The target is a glycine N-acyltransferase-like protein from Eupercaria.

Target sequence: MWKFAKNKEAVRMIRNMLANFPSCSVLDAEGKPVSWILTYASCAMGILYTLPEHRGKGYAKVLISTMAKRLHTQGYPVYCFIEEENETSDKLFKNLGFTQDPSHREAWFGFND

Starting binder sequence: LKIKTKMESQKELLNKGSSSKYIKKFRKRLNKFLDNSEKKIEKQFKDDEDKEFLLKQVKYHKKLREKLYKKYPDDLNGFIKELKKPPKEYFPP

A model of the two together, with the target as the first chain:
Amino acid sequence: MWKFAKNKEAVRMIRNMLANFPSCSVLDAEGKPVSWILTYASCAMGILYTLPEHRGKGYAKVLISTMAKRLHTQGYPVYCFIEEENETSDKLFKNLGFTQDPSHREAWFGFND
Amino acid sequence: LKIKTKMESQKELLNKGSSSKYIKKFRKRLNKFLDNSEKKIEKQFKDDEDKEFLLKQVKYHKKLREKLYKKYPDDLNGFIKELKKPPKEYFPP
């Protein structure tokens, strides 16, 4: 999905996010992660990725729903930033009930009282 | 597990620059996240450049949110637009 594996700073950032901020992943039978979602230091959800061989199985929907519920339950804000060119992610978040900010189309909000 | 039933009313609040009450709830939740994250990172056993880098990120967002709370007291859209821009030195290309 991203350039993260090719840049030492990006790999370090991902490792630090996994260790210190909320994340969710789907594991295969051997315990290897095949799909995941992370949280930035601003609490925005992001870095949603599924290994190509595991796509089309609904993992992204499960990960977003699970992370959003977890963040909300912990009293944290539920929102994310999605690249405008990523039409697949736009459709996914819309179907999950997130609201895109019309004046800043990268921002998506989910919120539960 | 799904987030769905309140999306339309949240959209209306965001489009109108939103009520002070909704914005305060969002800010309270964000404050909680940043404070808890700082505490968690400070408790890490290894004190190295990774810990220092993470604390720098969290403290940056704490300072940024205070500035943005004052700049956008009733405008969540403006607040979020500026909040999403992390410093380039913390997000390599």

Every structure and every gain or loss in binding described here comes from computation, and none has been checked by experiment.

## Mutant 1: R29Q

Arg29, in the binder's second helix, hydrogen-bonds to the backbone of target His72 and lies against Gly75, Tyr76 and Pro77. The mutant is predicted to bind more weakly than its parent, the starting design. Glutamine keeps the packing but loses the hydrogen bond, probably because it lacks arginine's reach.

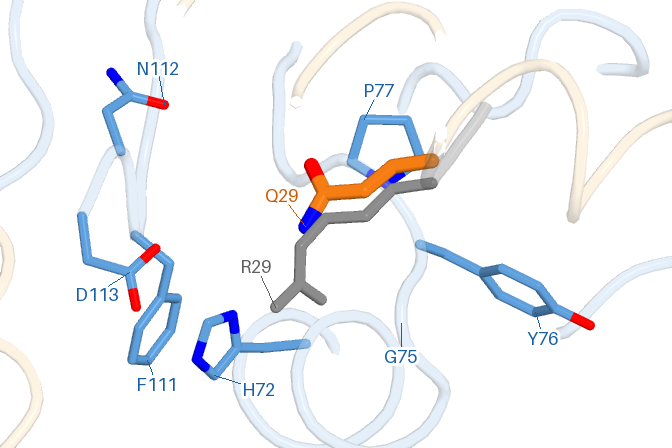
R29Q beside target His72, Gly75, Tyr76 and Pro77, with the old side chain gray, the new one orange and target residues blue. Throughout, dashed lines are the polar contacts of just the one model drawn; only those that persist from model to model count as bonds in the text.

## Mutant 2: D50I

Asp50, in the binder's third helix, forms a salt bridge with target Arg12 and touches Asn16. The calculation disfavors the mutation. Isoleucine still meets both residues and adds target Met13, but that nonpolar contact apparently does not make up for the lost charge pair.

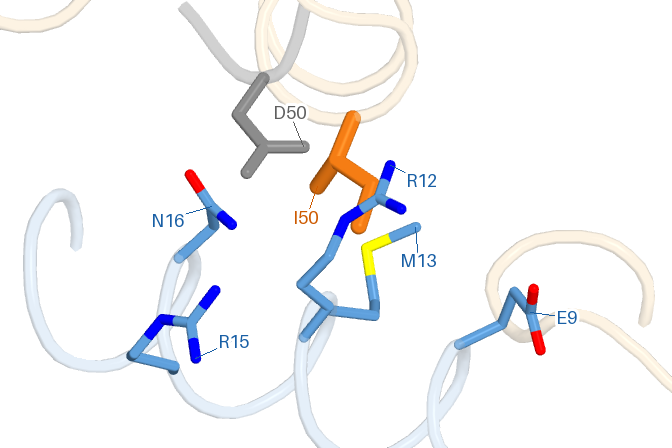
D50I with target Arg12, Met13 and Asn16.

## Mutant 3: I3V/K40D/E49L

In the parent, binder Ile3 grazes target Leu96 and Gly97, Lys40 rests on target Asn20, and Glu49 pairs with target Arg12. Together, the mutations are predicted to destabilize the complex. Val3 and Asp40 make no lasting target contact, and Leu49 touches Arg12 without a salt bridge. Any of these losses could contribute.

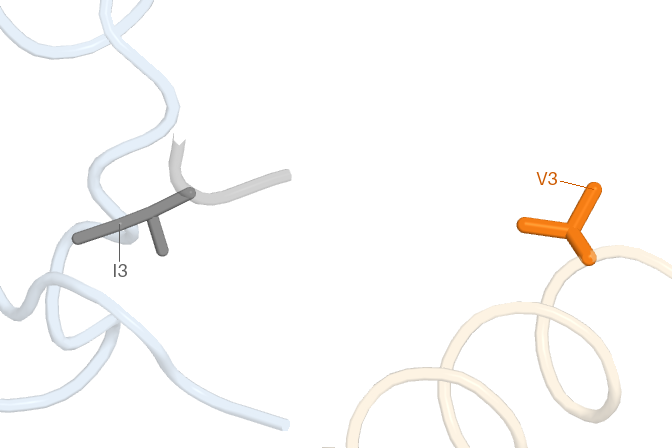
I3V, with the old binder laid onto the new pose and no target residue near enough to draw.

## Mutant 4: L1R/K6Y/P93Q

Binder Leu1, Lys6 and Pro93 lie in loops near the chain ends, and none holds a steady contact with the target. By the model, this mutant is less likely to bind. Tyr6 hydrogen-bonds to target His72 and reaches Phe111 and Asp113, while Arg1 and Gln93 stay unengaged. These added contacts do not explain the decline.

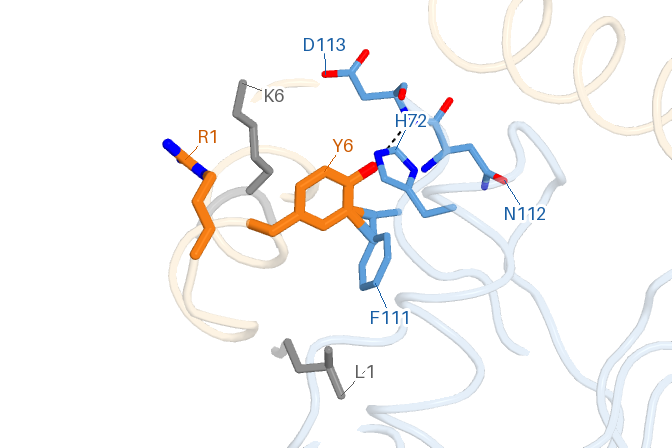
K6Y and L1R near target His72, Phe111 and Asp113, with the old binder laid onto the new pose.

## Mutant 5: E49M/L83F/Y90W

Binder Glu49 pairs with target Arg12, while Leu83 and Tyr90 only brush target Tyr79 and Met13, respectively. Predicted binding is essentially unchanged, and the parent stays. Phe83 settles against target Ser42, Met49 hardly reaches Arg12, and Trp90 finds no stable partner. Either the Glu49 salt bridge is dispensable or gains elsewhere offset its loss.

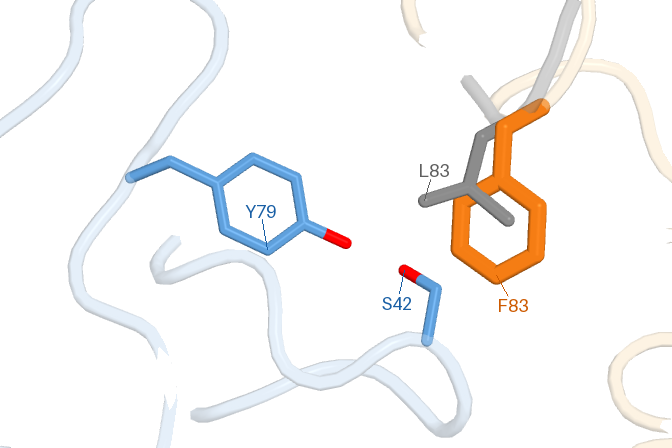
L83F with target Ser42 and Tyr79.

## Mutant 6: I3M/R29Y/F33Y

Binder Ile3 skims target Leu96 and Gly97, and Arg29 bonds to the target's His72 backbone. Binder Phe33 nestles among target Phe21, Pro22, Thr39, Ala41, Ser42, Cys43 and Tyr76. The calculation strongly disfavors the mutant and yields no reliable bound structure. A hydroxyl may fit poorly in the Phe33 pocket, and tyrosine may be unable to replace arginine's backbone bond, but neither effect is isolated.

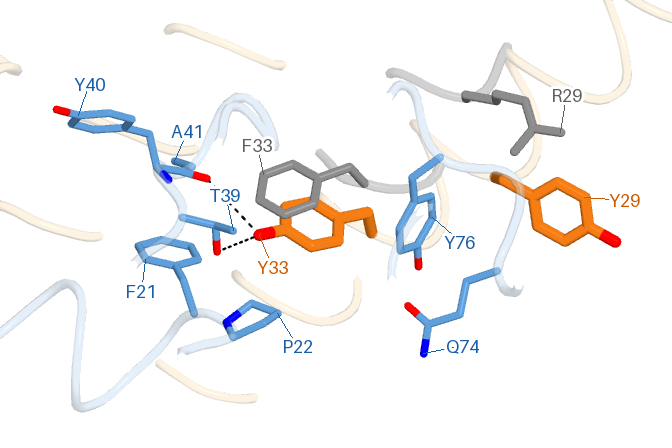
F33Y and R29Y with target Phe21, Pro22, Thr39, Ala41, Gln74 and Tyr76.

## Mutant 7: L14F/E49S/L54Q

Leu14, in the binder's first helix, touches target Phe109. In its third helix, Glu49 pairs with target Arg12, and Leu54 covers target Asn16, Asn20 and Phe21. The mutant is predicted to bind about as tightly as the parent, which is kept.

Phe14 extends over target Thr99 through Pro102, Ser49 trades the salt bridge for a backbone hydrogen bond to Arg12, and Gln54 keeps the asparagines but loses Phe21. Gains and losses may cancel, though the Glu49 salt bridge again looks expendable.

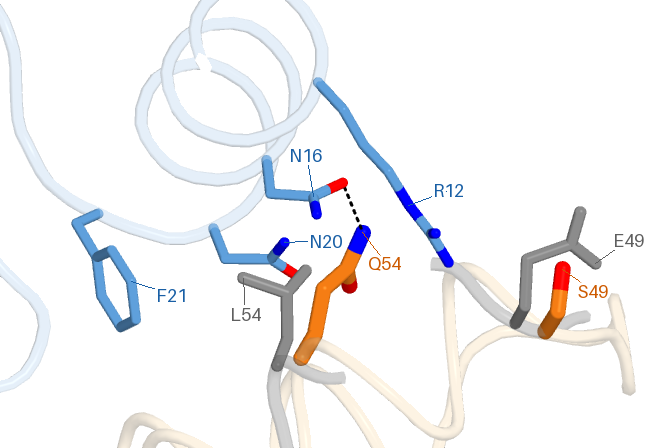
L54Q and E49S with target Arg12, Asn16, Asn20 and Phe21.

## Mutant 8: Q57F/I80Q/K84I

Binder Gln57 lightly touches target Met13, Phe21 and Ala41. In the binder's fourth helix, Ile80 sits on target Tyr79, Phe81 and Phe109, and Lys84 lies on Phe81 while pairing with target Glu106. The mutations are predicted to destabilize the complex severely.

Phe57 only grazes Ala41, Gln80 retains just Phe109, and Ile84 spreads over the aromatic patch but gives up the salt bridge. Putting a polar amide on that patch and removing the charge pair are both plausible causes.

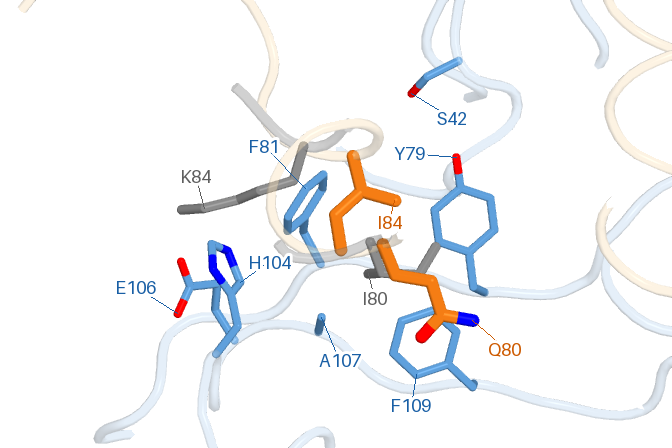
K84I and I80Q with target Tyr79, Phe81, Glu106 and Phe109.

## Mutant 9: L54E

Binder Leu54 lies across target Asn16, Asn20 and Phe21. With glutamate here, the binder is predicted to bind more weakly. Glu54 hydrogen-bonds to Asn16 but leaves the other two, and binder Gln44 loses its bond to Asn20. Glutamine also lost Phe21 in mutant 7, with no net penalty in that combination, so the extra cost may come from placing a charge in this partly nonpolar site.

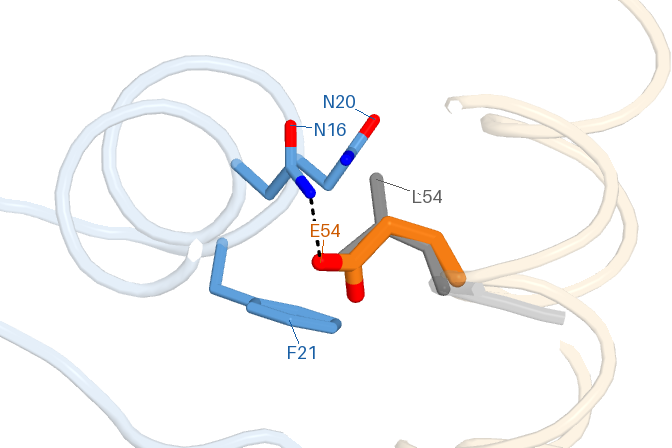
L54E with target Asn16, Asn20 and Phe21.

## Mutant 10: H61L

His61, in the binder's third helix, rests against target Ala41 and Ser42. The mutation is favored by the calculation, and this mutant becomes the parent. Leucine touches the same residues and probably suits their small side chains better than a polar ring that had no hydrogen bond to the target. New bonds from binder Tyr22 and Arg29 to the backbone of target Gly110 and Asn112 may also help, although a few packing contacts lapse elsewhere.

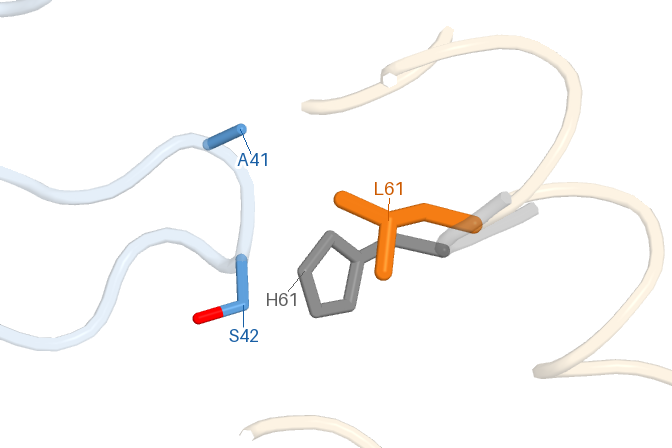
H61L with target Ala41 and Ser42.

## Mutant 11: K40I/E49D/I80Y

In the H61L parent, binder Lys40 brushes target Ala19 and Asn20, Glu49 pairs with target Arg12, and Ile80 sits on target Tyr79, Phe81 and Phe109. The model rates this mutant far less likely to bind and cannot place it with confidence. Tyrosine may be too bulky at position 80. Both replacements of Ile80 accompany large predicted losses, though neither is tested alone.

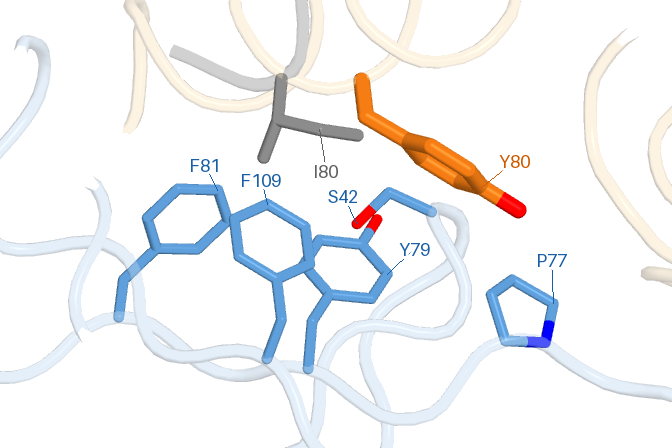
I80Y with target Tyr79, Phe81 and Phe109.

## Mutant 12: K4F/K6W/S9G

Near the binder's N terminus, Lys4 just reaches target Leu96, Lys6 grazes target Phe111, and Ser9 has no lasting contact. The mutant is predicted to bind more tightly, and all three mutations join H61L in the new parent.

The pose shifts. Phe4 tucks among target Ile82, Asp90, Phe93, Lys94, Phe98 and Gln100, while Trp6 meets target His72, Val78, Gly97 and Phe98. The backbones of binder Lys2, Phe4 and Trp6 hydrogen-bond to those of target Ile82, Cys80 and Val78, respectively, as in a β-sheet. Gly9 stays out of contact, and binder Tyr22 lets go of target Gly110 and Asn112.

The aromatic rings probably anchor this strand pairing, and glycine may ease the turn after it, but credit belongs to the set. Tyr6 in mutant 4 suggests that an aromatic residue at position 6 is no guarantee.

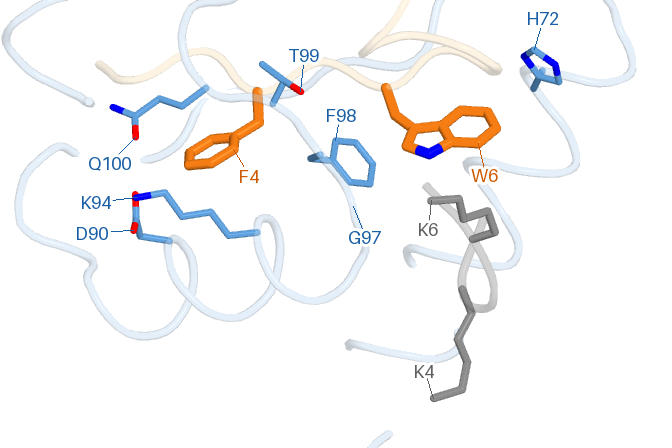
K4F and K6W with target His72, Asp90, Lys94, Gly97, Phe98 and Gln100, the old binder laid onto the new pose.

## Mutant 13: T5I

Binder Thr5, between the new aromatic residues, touches target Tyr79 and Pro102 and shares backbone hydrogen bonding with target Thr99. The mutation is predicted to destabilize the complex. Ile5 keeps Tyr79 and Thr99 but loses Pro102, the pose shifts, and binder Lys2 and Ile3 lose bonds to target Glu84 and Asp101. Isoleucine normally suits a strand, so its extra bulk may be the problem.

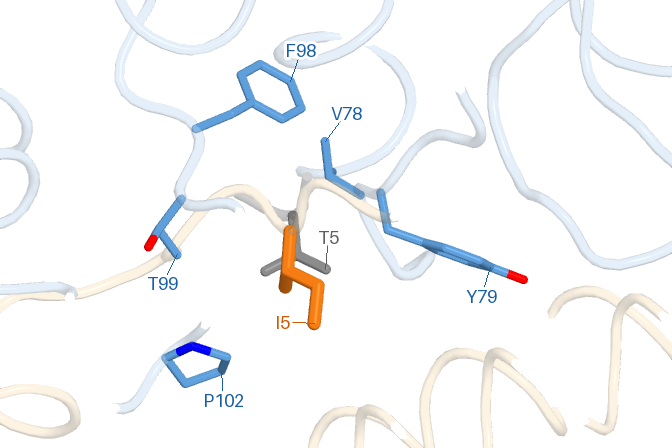
T5I with target Tyr79, Thr99 and Pro102.

## Mutant 14: R29Y/F33L/I41N

Along the binder's second helix, Arg29 now bonds to the backbone of target His72 and Tyr76, Phe33 fills the pocket around target Phe21 and Tyr76, and Ile41 touches target Asn20. Predicted binding is much weaker, and no dependable pose emerges. Leucine may underfill the pocket, and tyrosine probably forfeits arginine's bonds. As in mutant 6, positions 29 and 33 change together, so their effects cannot be separated.

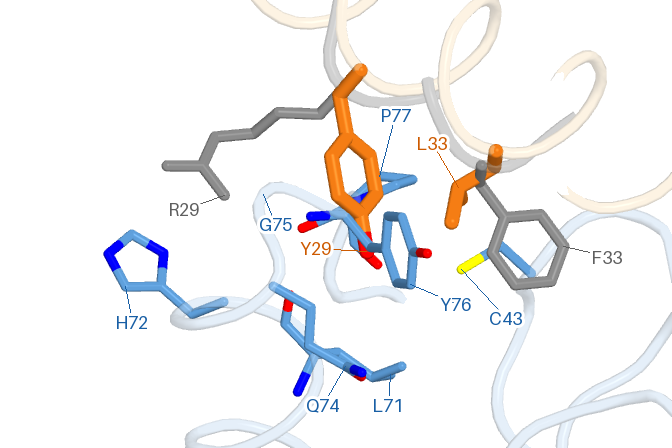
F33L and R29Y with target His72, Gly75, Tyr76 and Pro77, the mutant laid onto the parent's pose.

## Mutant 15: Y22L

Tyr22, in the binder's second helix, lies against target Pro102. The calculation disfavors leucine here. The pose shifts, Leu22 meets target Trp108 instead, and binder Leu76 and Asn77 lose contacts with target Ser103 and Asp101. Aromatic rings pack well on proline, so tyrosine may help hold this stretch of the target in place.

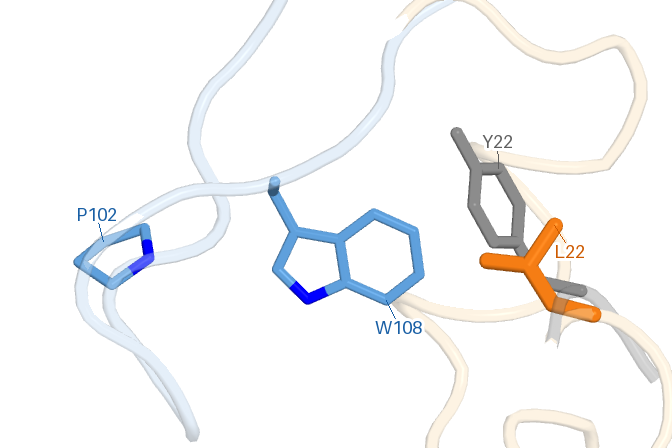
Y22L with target Pro102 and Trp108.

## Mutant 16: L14T

In the parent's pose, binder Leu14 covers target Thr99 and Pro102. By the model, the mutant is less likely to bind. Thr14 makes no steady contact, the pose shifts, and binder Thr5 and Tyr22 both lose Pro102. Threonine is probably too small and polar, consistent with phenylalanine being tolerated in mutant 7, albeit in the earlier pose and with other mutations.

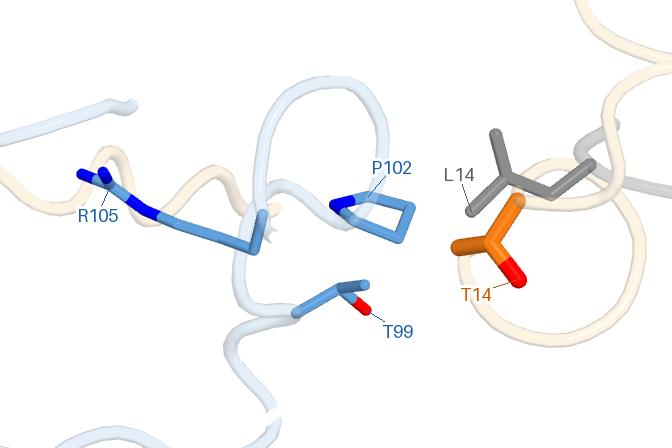
L14T with target Thr99, Pro102 and Arg105.

## The resulting design

The best design is mutant 12, which carries K4F/K6W/S9G/H61L. It is predicted to bind far more tightly than the starting design, with a confidently modelled interface.

Final binder sequence: LKIFTWMEGQKELLNKGSSSKYIKKFRKRLNKFLDNSEKKIEKQFKDDEDKEFLLKQVKYLKKLREKLYKKYPDDLNGFIKELKKPPKEYFPP

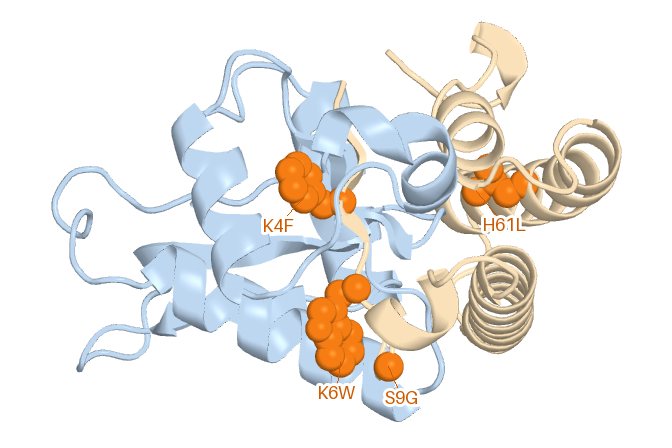
The final complex, with the target pale blue, the binder pale orange and side chains that differ from the start shown as orange spheres.

## What this target wants

The predictions favor an N-terminal binder strand paired with target Val78 through Ile82, carrying Phe4 and Trp6 and followed by Gly9, a set tested only together. Around target Pro102, they favor the compact Thr5, a sizeable nonpolar residue at position 14 and an aromatic ring at 22.

On the binder's helices, they favor the long hydrogen-bond donor Arg29 against the target's His72 backbone, an acidic Asp50 opposite target Arg12, Leu54 over target Phe21, and Leu61 against target Ala41 and Ser42. Phe33 in its pocket and Ile80 on target Tyr79 and Phe81 look worth keeping, although that evidence comes from combined mutations. Position 49 appears more forgiving.

The calculations argue against a charge at binder position 54, trading Asp50 for a hydrophobic residue, shortening Arg29 or Leu14, and enlarging Thr5. Extra contacts alone do not reliably improve predicted binding, especially when they cost a salt bridge or displace neighbouring interactions.